The target is ferrous iron transport protein A from Rhodobacterales: MMNARQMPLAFAPEEARLAVTGLAGCKEMQKRLSEMGLHVGGEVKVIRGCVTGPLLLAVGKSRLALGQEMSRKIFVTPLQDR

The starting antibody Fv, with its heavy and light chains each numbered sequentially: VH: QVQLVQSGAEVKKPGASVKVSCKGSGYNFDYYGTHWVRQAPGQRLEWIGEIHSFFLTARYNQKFKGRVTLTVDISASTAYMELSSLRSEDTAVYYCARFYFYSLSMAIWGQGTLVTVSS VL: DVVMTQSPLSLPVTPGEPASISCRSSQSLQFSYGVYTPNWYLQKPGQSPQLLIYGVSNRDSGVPDRFSGSGSGTDFTLKISRVEAEDVGVYYCMQRVKKLRTFGQGTKVEIK

Predicted starting complex, target first:
């Protein structure tokens, strides 16, 4: 099967509307992310990239703070404008 | 190992256009943004704009909006900056730089391309 | 637009002595999520700019620890604890507000 192009969340630009295409972390990490609203197929947006602190990700009305290791294990692709 | 190699110097007349290339190697070109910065003789660095290879989204300094177009050719790992309606004050060295959104930094720069606009 | 103002614009130095470069922004760079710029760049004579400091105070890989950055709000500083001959060139601070990037005027550091 042909896969859609995807990239680690850590490399995604701010303000782009993104769809989550995969989660590569352990099952415990995936469960915690799911409880915070982060699911494959869900829409997210990077609010602020990581410099010395966590990457901030908008997920619905919530905001998640993600470290570099975790943000490299979440895969995304752009959502098209409507 | 990671490097950006730019096209050679250009001499142009006022009103013409110039297109500068920036070829990246040694990294996954898709994952990074390419920024363009210029420096007129004796002047400060001036940010022109940015484009992300994967998202194909560009953002421009309003000073150049309408005259600059940023594009990428992913298969060639090459970014392009085209500046139209050239004026003498566009004479500058034009740099490309790889931008890493995670750290918000431009650590890898091309060698620069001198564009001279003279009547 | 955000204006970045550097001082001094010219900084003659004696090797072995400290140097300090100031960068002031016309708008606060403090956000609710922290401070993410300025970045500091050095352009040595005849070369492309090189990154020294990102995110106010983080040294880029390979940058000697004699370079340090600090500041908050609108006022930021790059310090060189002991200037060496290879440190000559023009130093630029660069900021990002509302995704626009603006460089300061540059500070030319040269040996007395």
């Amino acid at each position: 099967m042909m896969n859609a192009r995807q990239m680690p969340l850590a490399f995604a630009p701010e303000e782009a509307r993104l769809a989550v295409t995969g989660l590569a972390g352990c099952k415990e990490m995936q469960k915690r992310l799911s409880e915070m609203g982060l699911h494959v197929g869900g829409e997210v947006k990077v609010i602020r990239g990581c410099v010395t602190g966590p990457l901030l990700l908008a997920v619905g009305k919530s905001r998640l703070a993600l470290g570099q290791e975790m943000s490299r294990k979440i895969f995304v692709t752009p959502l098209q404008d409507r | 190992q990671v490097q950006l190699v730019q096209s050679g110097a250009e001499v142009k007349k006022p009103g013409a256009s110039v297109k500068v290339s920036c070829k990246g190697s040694g990294y996954n070109f898709d994952y990074y943004g390419t920024h363009w910065v210029r420096q007129a003789p004796g002047q400060r660095l001036e940010w022109i704009g940015e484009i992300h290879s994967f998202f194909l989204t560009a953002r421009y300094n309003q000073k150049f909006k309408g005259r600059v177009t940023l594009t990428v050719d992913i298969s060639a790992s090459t970014a392009y900056m085209e500046l139209s309606s050239l004026r003498s004050e566009d004479t500058a060295v034009y740099y490309c730089a790889r931008f890493y959104f995670y750290s918000l930094s431009m650590a890898i720069w091309g060698q620069g391309t001198l564009v001279t606009v003279s009547s | 637009d955000v204006v970045m103002t550097q001082s001094p614009l010219s900084l003659p130095v004696t090797p072995g002595e400290p140097a300090s470069i100031s960068c002031r922004s016309s708008q606060s760079l403090q956000f609710s999520y922290g401070v993410y710029t300025p970045n500091w760049y050095l352009q040595k004579p005849g070369q492309s700019p090189q990154l020294l400091i990102y995110g106010v105070s983080n040294r880029d890989s390979g940058v000697p620890d004699r370079f340090s950055g600090s500041g908050s709000g609108t006022d930021f500083t790059l310090k060189i604890s002991r200037v060496e001959a290879e440190d000559v060139g023009v130093y630029y601070c660069m900021q990002r507000v509302k995704k626009l990037r603006t460089f300061g005027q540059g500070t030319k550091v040269e040996i007395k």

Every structure here is computed, and every verdict on binding is a prediction drawn from the modelled interface, not a measurement.

Q: Heavy Phe55, in CDR-H2, rests against target Met7, Pro13, Ala16, Leu18 and Pro78. What does Phe55Val do?

A: The mutant is more likely to bind, by the model, and becomes the template, the best design so far and the base for further substitutions. Valine keeps only target Pro13 and Ala16. Meanwhile, the hydrogen bond to target Arg72 passes from heavy Tyr100 to heavy Tyr102, and CDR-H3 loses some packing. A smaller hydrophobic side chain may let the loops settle differently.

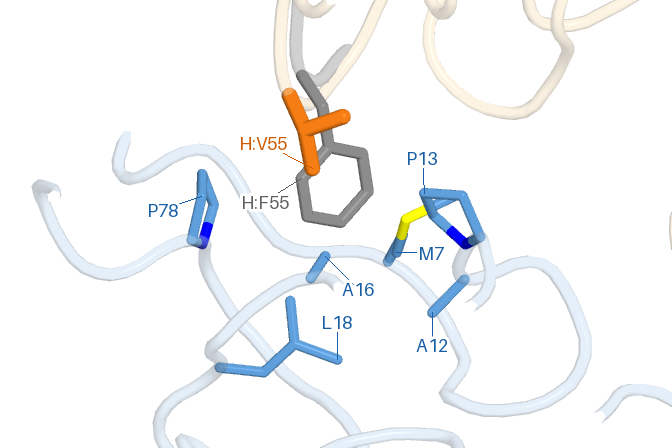
Heavy Phe55Val near target Met7, Pro13, Ala16 and Pro78, with the old side chain gray, the new one orange and target residues blue. Only one of the repeated predictions is pictured each time, with dashes for its possible hydrogen bonds; some don't hold up in repeat predictions, and the text doesn't count them.

Q: Heavy Tyr32 in CDR-H1 touches target Phe11, and heavy Ser53 in CDR-H2 makes a backbone hydrogen bond to target Arg5. How does Tyr32Phe/Ser53Thr fare?

A: By the model, it is less likely to bind. Both contacts survive and heavy Tyr100 regains target Phe11, but heavy Tyr102 loses its bond to target Arg72. Even conservative substitutions may disturb a neighbouring loop, though neither can be singled out.

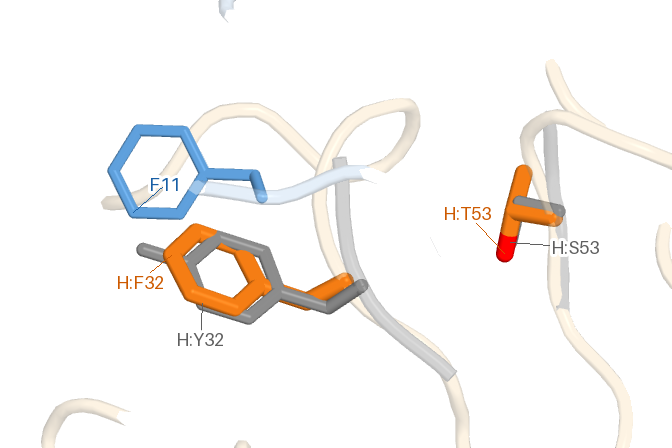
Heavy Tyr32Phe/Ser53Thr with target Phe11.

Q: Heavy Asp30 forms a salt bridge with target Arg5, while heavy Tyr100 now has no lasting partner. What follows from Asp30Glu/Tyr100Asn?

A: Binding becomes less likely in the model. Glutamate preserves the bridge, and asparagine finds no steady contact. Heavy His52 gains a hydrogen bond to the backbone of target Phe11, while light Tyr36 leaves target Val51. These contacts offer no clear explanation.

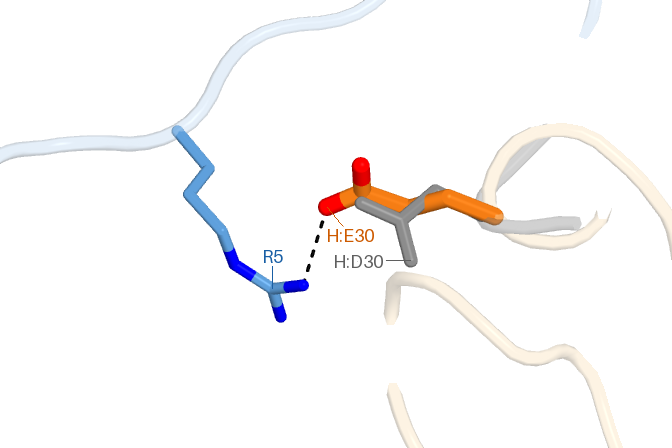
Heavy Asp30Glu beside target Arg5.

Q: Light Val35, in CDR-L1, makes no consistent contact with the target. Does Val35Asp matter?

A: It does: the model finds this mutant less likely to bind. Aspartate also lacks a partner, and the bond from heavy Tyr102 to target Arg72 disappears. Any effect of the new charge seems indirect.

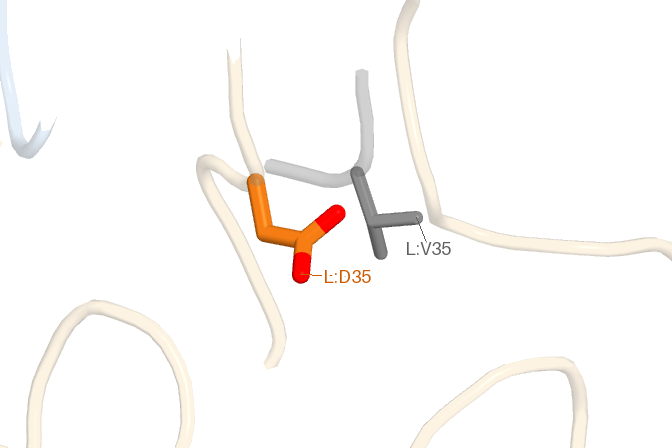
Light Val35Asp, with no target residue near enough to be drawn.

Q: Heavy Leu104 in CDR-H3 lies against target Val51, and light Arg96 in CDR-L3 pairs with target Glu14. What if heavy Leu104Ser joins light Val35Asp/Arg96Phe?

A: The combination is predicted less likely to bind. Serine only grazes target Gly49, aspartate brushes target Thr52, and phenylalanine cannot replace the salt bridge. Also lost are the bridge from light Lys99 to target Glu15 and the bond to target Arg72. Poorer charge pairing and reduced packing could both contribute.

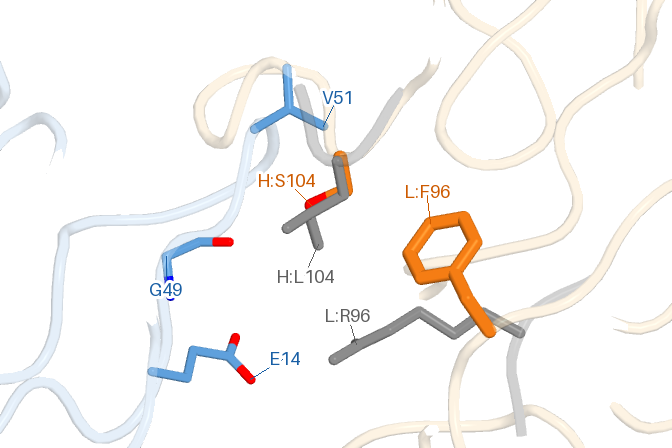
Heavy Leu104Ser and light Arg96Phe with target Glu14, Gly49 and Val51.

Q: Heavy Phe54 has a backbone hydrogen bond to target Arg5 and lies along target Arg5, Gln6, Met7, Thr77 and Pro78. What about heavy Phe54Leu with light Val35Asp?

A: The model rates it about as likely to bind as the template, which stays. Leucine gives up that bond and Thr77 but keeps the other packing. Light Asp35 now bridges to target Arg48, heavy Asp30 and Ile74 pack against target Arg5, and the bond to target Arg72 goes. Since Val35Asp alone is unfavorable, leucine appears to compensate.

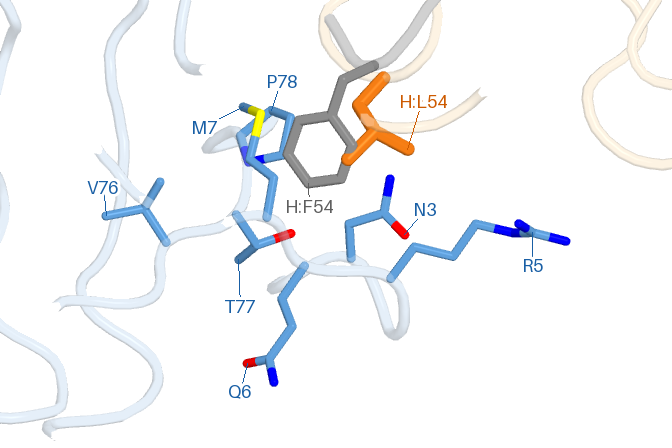
Heavy Phe54Leu among target Arg5, Gln6, Met7, Thr77 and Pro78.

Q: Heavy Tyr102, in CDR-H3, leans on the target's helical residues Gln68 and Arg72, hydrogen bonding to the latter. How does Tyr102Leu compare?

A: This mutant is less likely to bind, according to the model. Leucine retains only Gln68, and light Tyr36 loses its hydrogen bond to target Arg48. In this template, tyrosine's reach and hydroxyl seem useful against these polar residues.

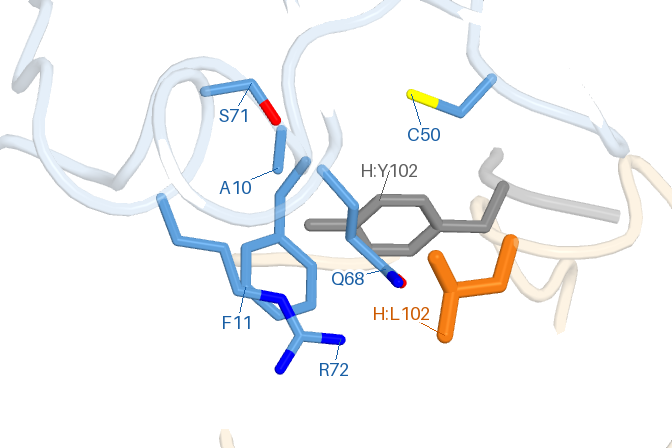
Heavy Tyr102Leu near target Ala10, Phe11, Gln68 and Arg72.

Q: Heavy Tyr31 covers target Met7, Pro8 and Phe11, heavy Phe101 also meets Phe11, and heavy Leu104 meets target Val51. What comes of Tyr31Trp/Phe101Arg/Leu104Ser?

A: The predicted chance of binding hardly moves, so the template stands. Tryptophan covers the same patch, and arginine reaches target Leu55 while bonding to the backbone of target Ala10 and Ala12. Serine scarcely reaches Val51, light Tyr36 shifts from there to target Gly49, and the bond to target Arg72 is lost. Gains and losses may cancel.

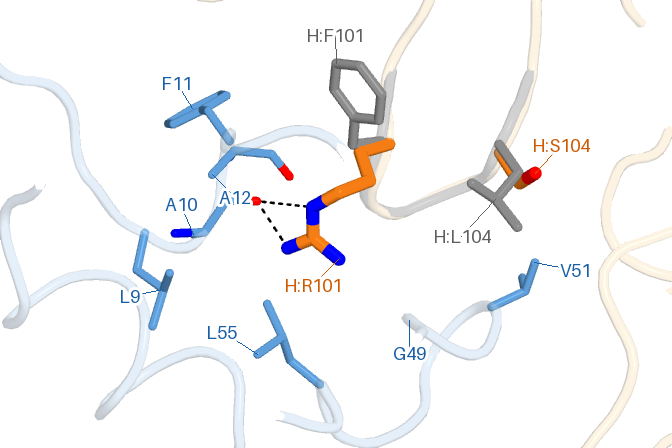
Heavy Phe101Arg/Leu104Ser with target Ala10, Phe11, Ala12, Val51 and Leu55.

Q: Heavy His52 sits against target Pro13, and heavy Ser103 just brushes target Val51. What does His52Val/Ser103Trp bring?

A: By the model, the mutant is far less likely to bind. No reliable bound arrangement emerges, so there are no new contacts to interpret. Tryptophan might crowd the space that serine occupies, or valine might poorly replace a ring against proline.

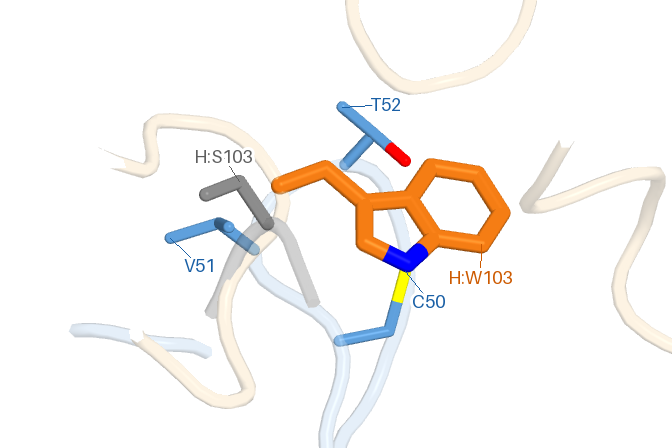
Heavy Ser103Trp with target Cys50, Val51 and Thr52.

Q: Heavy Phe54 spans the target patch around Met7 and Pro78, while light Tyr36 bonds to target Arg48 and touches both it and target Val51. Where does heavy Phe54Trp with light Tyr36Ile land?

A: It comes out less likely to bind in the model. Tryptophan spreads onto target Ala12, Pro13, Leu18 and Val76, but isoleucine loses Arg48 and only skims Val51. The bond to target Arg72 goes too. Either a bulky ring shifting the fit or the missing tyrosine could be responsible.

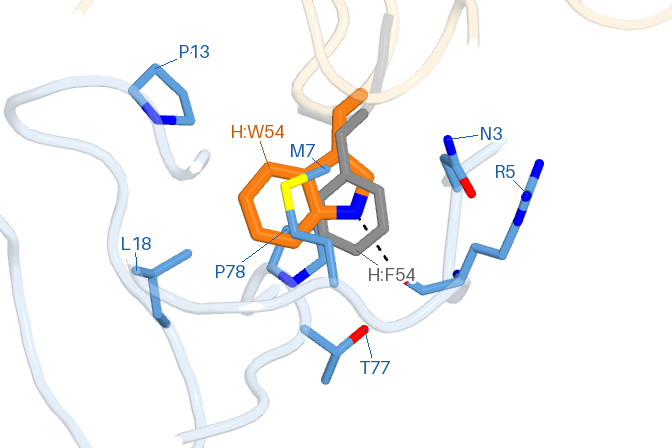
Heavy Phe54Trp among target Arg5, Met7, Pro13, Leu18 and Pro78.

Q: Heavy Tyr31, Phe54 and Phe101 together touch much of the target stretch from Arg5 to Phe11. What happens with Tyr31Trp/Phe54Leu/Phe101Arg?

A: The model judges this mutant more likely to bind, and it becomes the template. Tryptophan keeps the old packing and adds a hydrogen bond to the backbone of target Gln6. Arginine holds target Phe11 and bonds to the backbone of target Ala12, while leucine fits against target Arg5, Gln6, Met7 and Pro78. Side chains that both pack and donate hydrogen bonds plausibly suit this exposed loop, outweighing light Tyr36's lost contacts, but the credit belongs to the set.

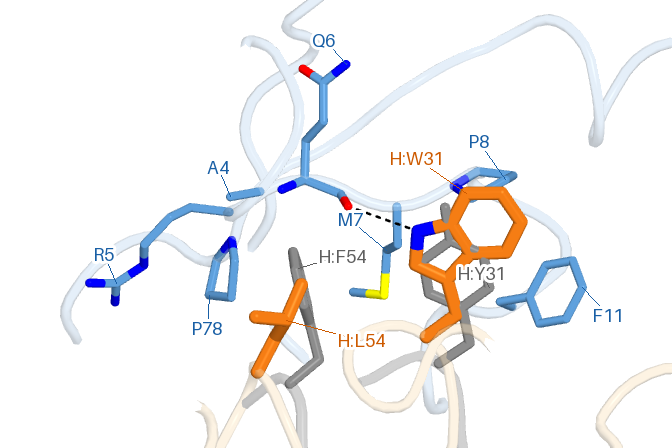
Heavy Tyr31Trp/Phe54Leu with target Arg5, Gln6, Met7, Pro8, Phe11 and Pro78.

Q: Heavy Asp30 now has no stable contact, while heavy Trp31 and Arg101 bond to the target backbone and flank target Phe11. What is the effect of Asp30Val/Trp31Phe/Arg101Ile?

A: Binding is far less likely, by the model. Valine meets target Arg5, and phenylalanine and isoleucine preserve the old packing, but neither of those side chains can donate a hydrogen bond. The vanished bonds to target Gln6 and Ala12 are the likeliest cost.

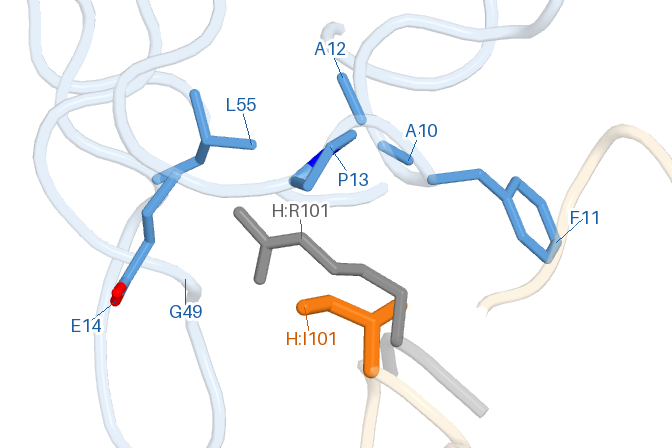
Heavy Arg101Ile near target Ala10, Phe11, Ala12 and Leu55.

Q: Heavy Leu54 contacts target Arg5, Gln6, Met7 and Pro78, and light Val35 grazes target Cys50 and Val51. How does heavy Leu54Phe with light Val35Asp do?

A: The model makes it less likely to bind. Phenylalanine recovers target Thr77 and the backbone bond to Arg5, and other heavy residues add packing, while aspartate merely brushes target Arg48. The added contacts do not explain the result, though it agrees with earlier hints favoring leucine and disfavoring aspartate at these positions.

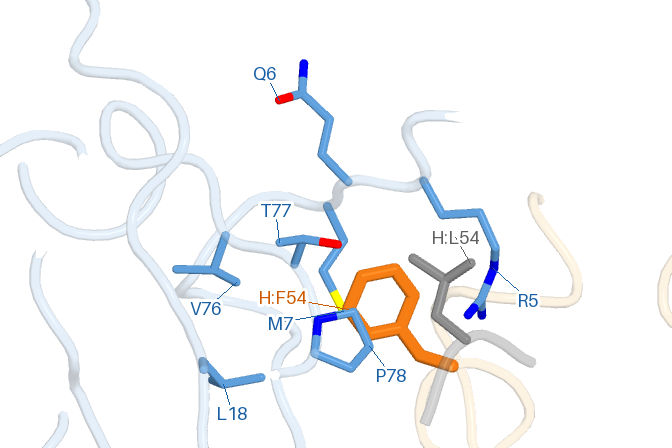
Heavy Leu54Phe beside target Arg5, Gln6, Met7, Thr77 and Pro78.

Q: Light Tyr33 rests on target Arg48 and Cys50, heavy Trp31 bonds to target Gln6, and heavy Asp30 is unengaged. What of heavy Asp30Val/Trp31Phe with light Tyr33Gln?

A: This mutant is predicted less likely to bind. Phenylalanine keeps the packing without the bond, and valine and glutamine make only glancing contacts. The drop is smaller than when heavy Arg101Ile accompanies the same heavy pair, which suggests that the arginine matters.

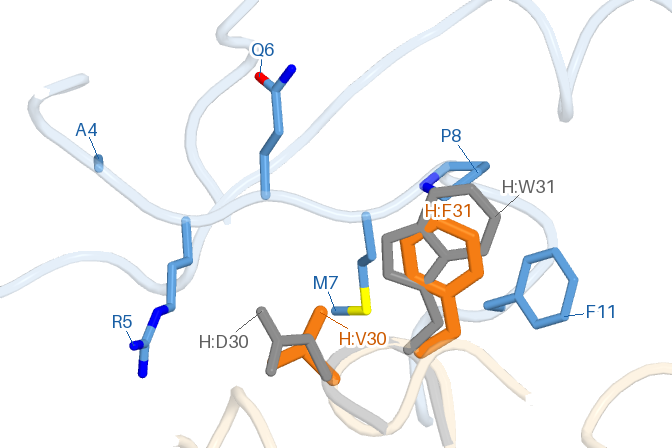
Heavy Asp30Val/Trp31Phe with target Arg5, Gln6, Met7, Pro8 and Phe11.

Q: Heavy Tyr102 touches target Ala10, Gln68 and Arg72 and bonds to the last, while heavy Ala107, also in CDR-H3, has no regular target partner. What does Tyr102Leu/Ala107Asp give?

A: It gives a mutant more likely to bind, by the model, and both substitutions enter the template. Leucine settles on target Ala10 and Phe11, a nonpolar surface suited to it, and aspartate makes no lasting contact. Tyr102Leu alone is unfavorable in the earlier template, so context seems decisive. Asp107 may influence the loop's shape, or the intervening substitutions, including neighbouring heavy Arg101, may change what fits.

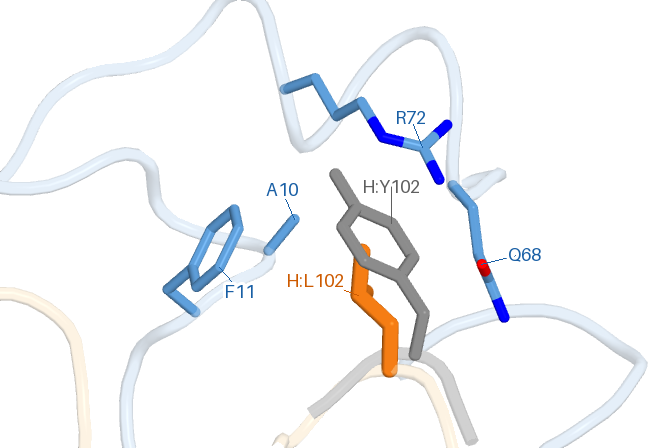
Heavy Tyr102Leu with target Ala10, Phe11, Gln68 and Arg72.

Q: Heavy Leu54 lies by target Met7 and Pro78, heavy Arg101 holds target Phe11 and Ala12, and light Tyr33 covers target Arg48 and Cys50. How about heavy Leu54Phe/Arg101Gln with light Tyr33Leu?

A: The model finds it far less likely to bind. Phenylalanine adds target Thr77, glutamine keeps the packing but loses the bond to Ala12, and leucine trades tyrosine's packing for a backbone bond to Arg48. Another large drop accompanies removal of the arginine, although the other substitutions may share the blame.

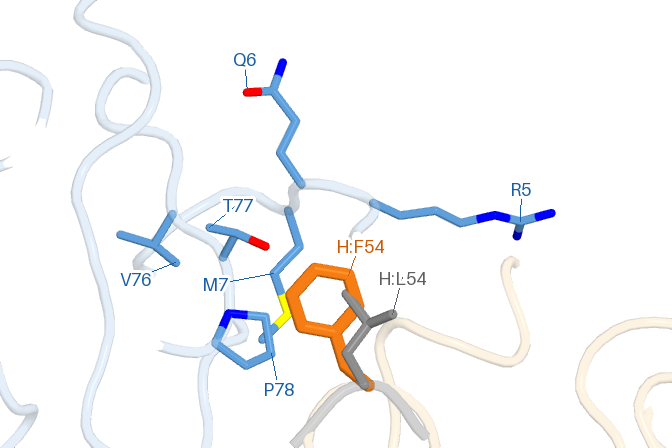
Heavy Leu54Phe among target Arg5, Gln6, Met7, Val76, Thr77 and Pro78.

Q: Heavy Leu104 presses on target Cys50 and Val51, and light Gly34 hardly reaches Cys50. What do heavy Leu104Trp and light Gly34Phe change?

A: Modelled binding is about equally likely, and the template is kept. Tryptophan contacts target Glu14, Gly49 and Val51, and phenylalanine covers target Arg48 and Cys50. However, light Tyr33 stops packing against Arg48 and light Tyr36 against Cys50, so the new rings may mostly displace existing contacts.

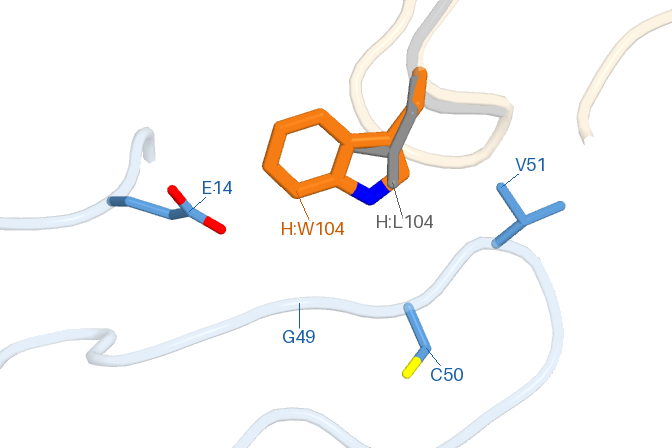
Heavy Leu104Trp near target Glu14, Gly49, Cys50 and Val51.

Q: Heavy His52 now touches target Met7 and Pro13. What does His52Phe do?

A: By the model, the mutant is neither clearly more nor less likely to bind, so histidine stays. Phenylalanine keeps only Pro13, and light Lys99 gains a salt bridge to target Glu15. Either flat ring seems acceptable against the proline.

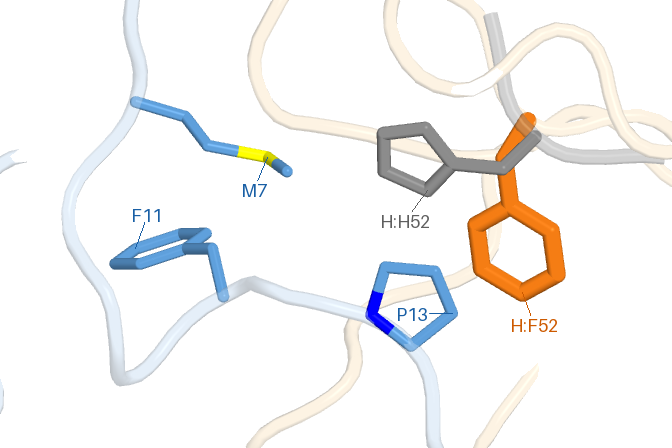
Heavy His52Phe with target Met7, Phe11 and Pro13.

The best design overall carries heavy Tyr31Trp/Phe54Leu/Phe55Val/Phe101Arg/Tyr102Leu/Ala107Asp and an unchanged light chain: VH: QVQLVQSGAEVKKPGASVKVSCKGSGYNFDWYGTHWVRQAPGQRLEWIGEIHSLVLTARYNQKFKGRVTLTVDISASTAYMELSSLRSEDTAVYYCARFYRLSLSMDIWGQGTLVTVSS VL: DVVMTQSPLSLPVTPGEPASISCRSSQSLQFSYGVYTPNWYLQKPGQSPQLLIYGVSNRDSGVPDRFSGSGSGTDFTLKISRVEAEDVGVYYCMQRVKKLRTFGQGTKVEIK

By the model, it is far more likely to bind than the starting antibody, with moderate confidence in its predicted interface.

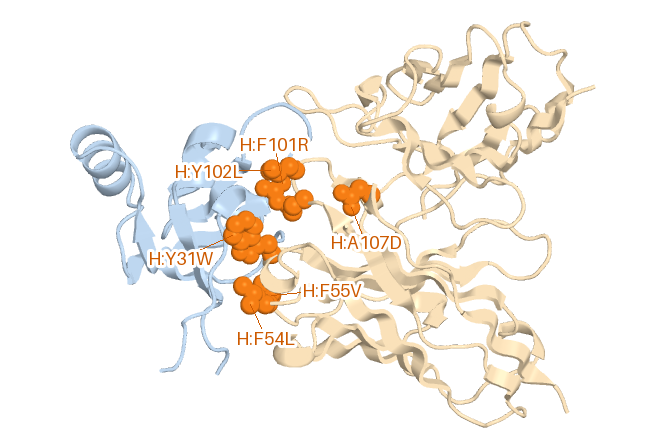
The whole final complex, with the target pale blue, the binder pale orange and side chains that differ from the start as orange spheres.

The predictions favor a heavy chain that grips the target from Arg5 to Pro13 through both packing and hydrogen bonds to its backbone. Heavy positions 31 and 101 do best with large donors, tryptophan and arginine, which join heavy Tyr32 and Tyr100 around target Phe11. Modest aliphatic side chains are preferred at heavy 54 and 55, and a ring serves at heavy 52. Leucine at heavy 102 is favored only in the later template, alongside heavy Asp107. On the second target patch, Arg48 to Val51, the predictions support keeping light Tyr33 and Tyr36 and a hydrophobic residue at heavy 104.

They disfavor aspartate at light 35, as well as combinations that strip the donors from heavy 31 or 101, remove light Arg96, or pair valine at heavy 52 with tryptophan at heavy 103. Extra bulk and extra contact do not by themselves make predicted binding more likely.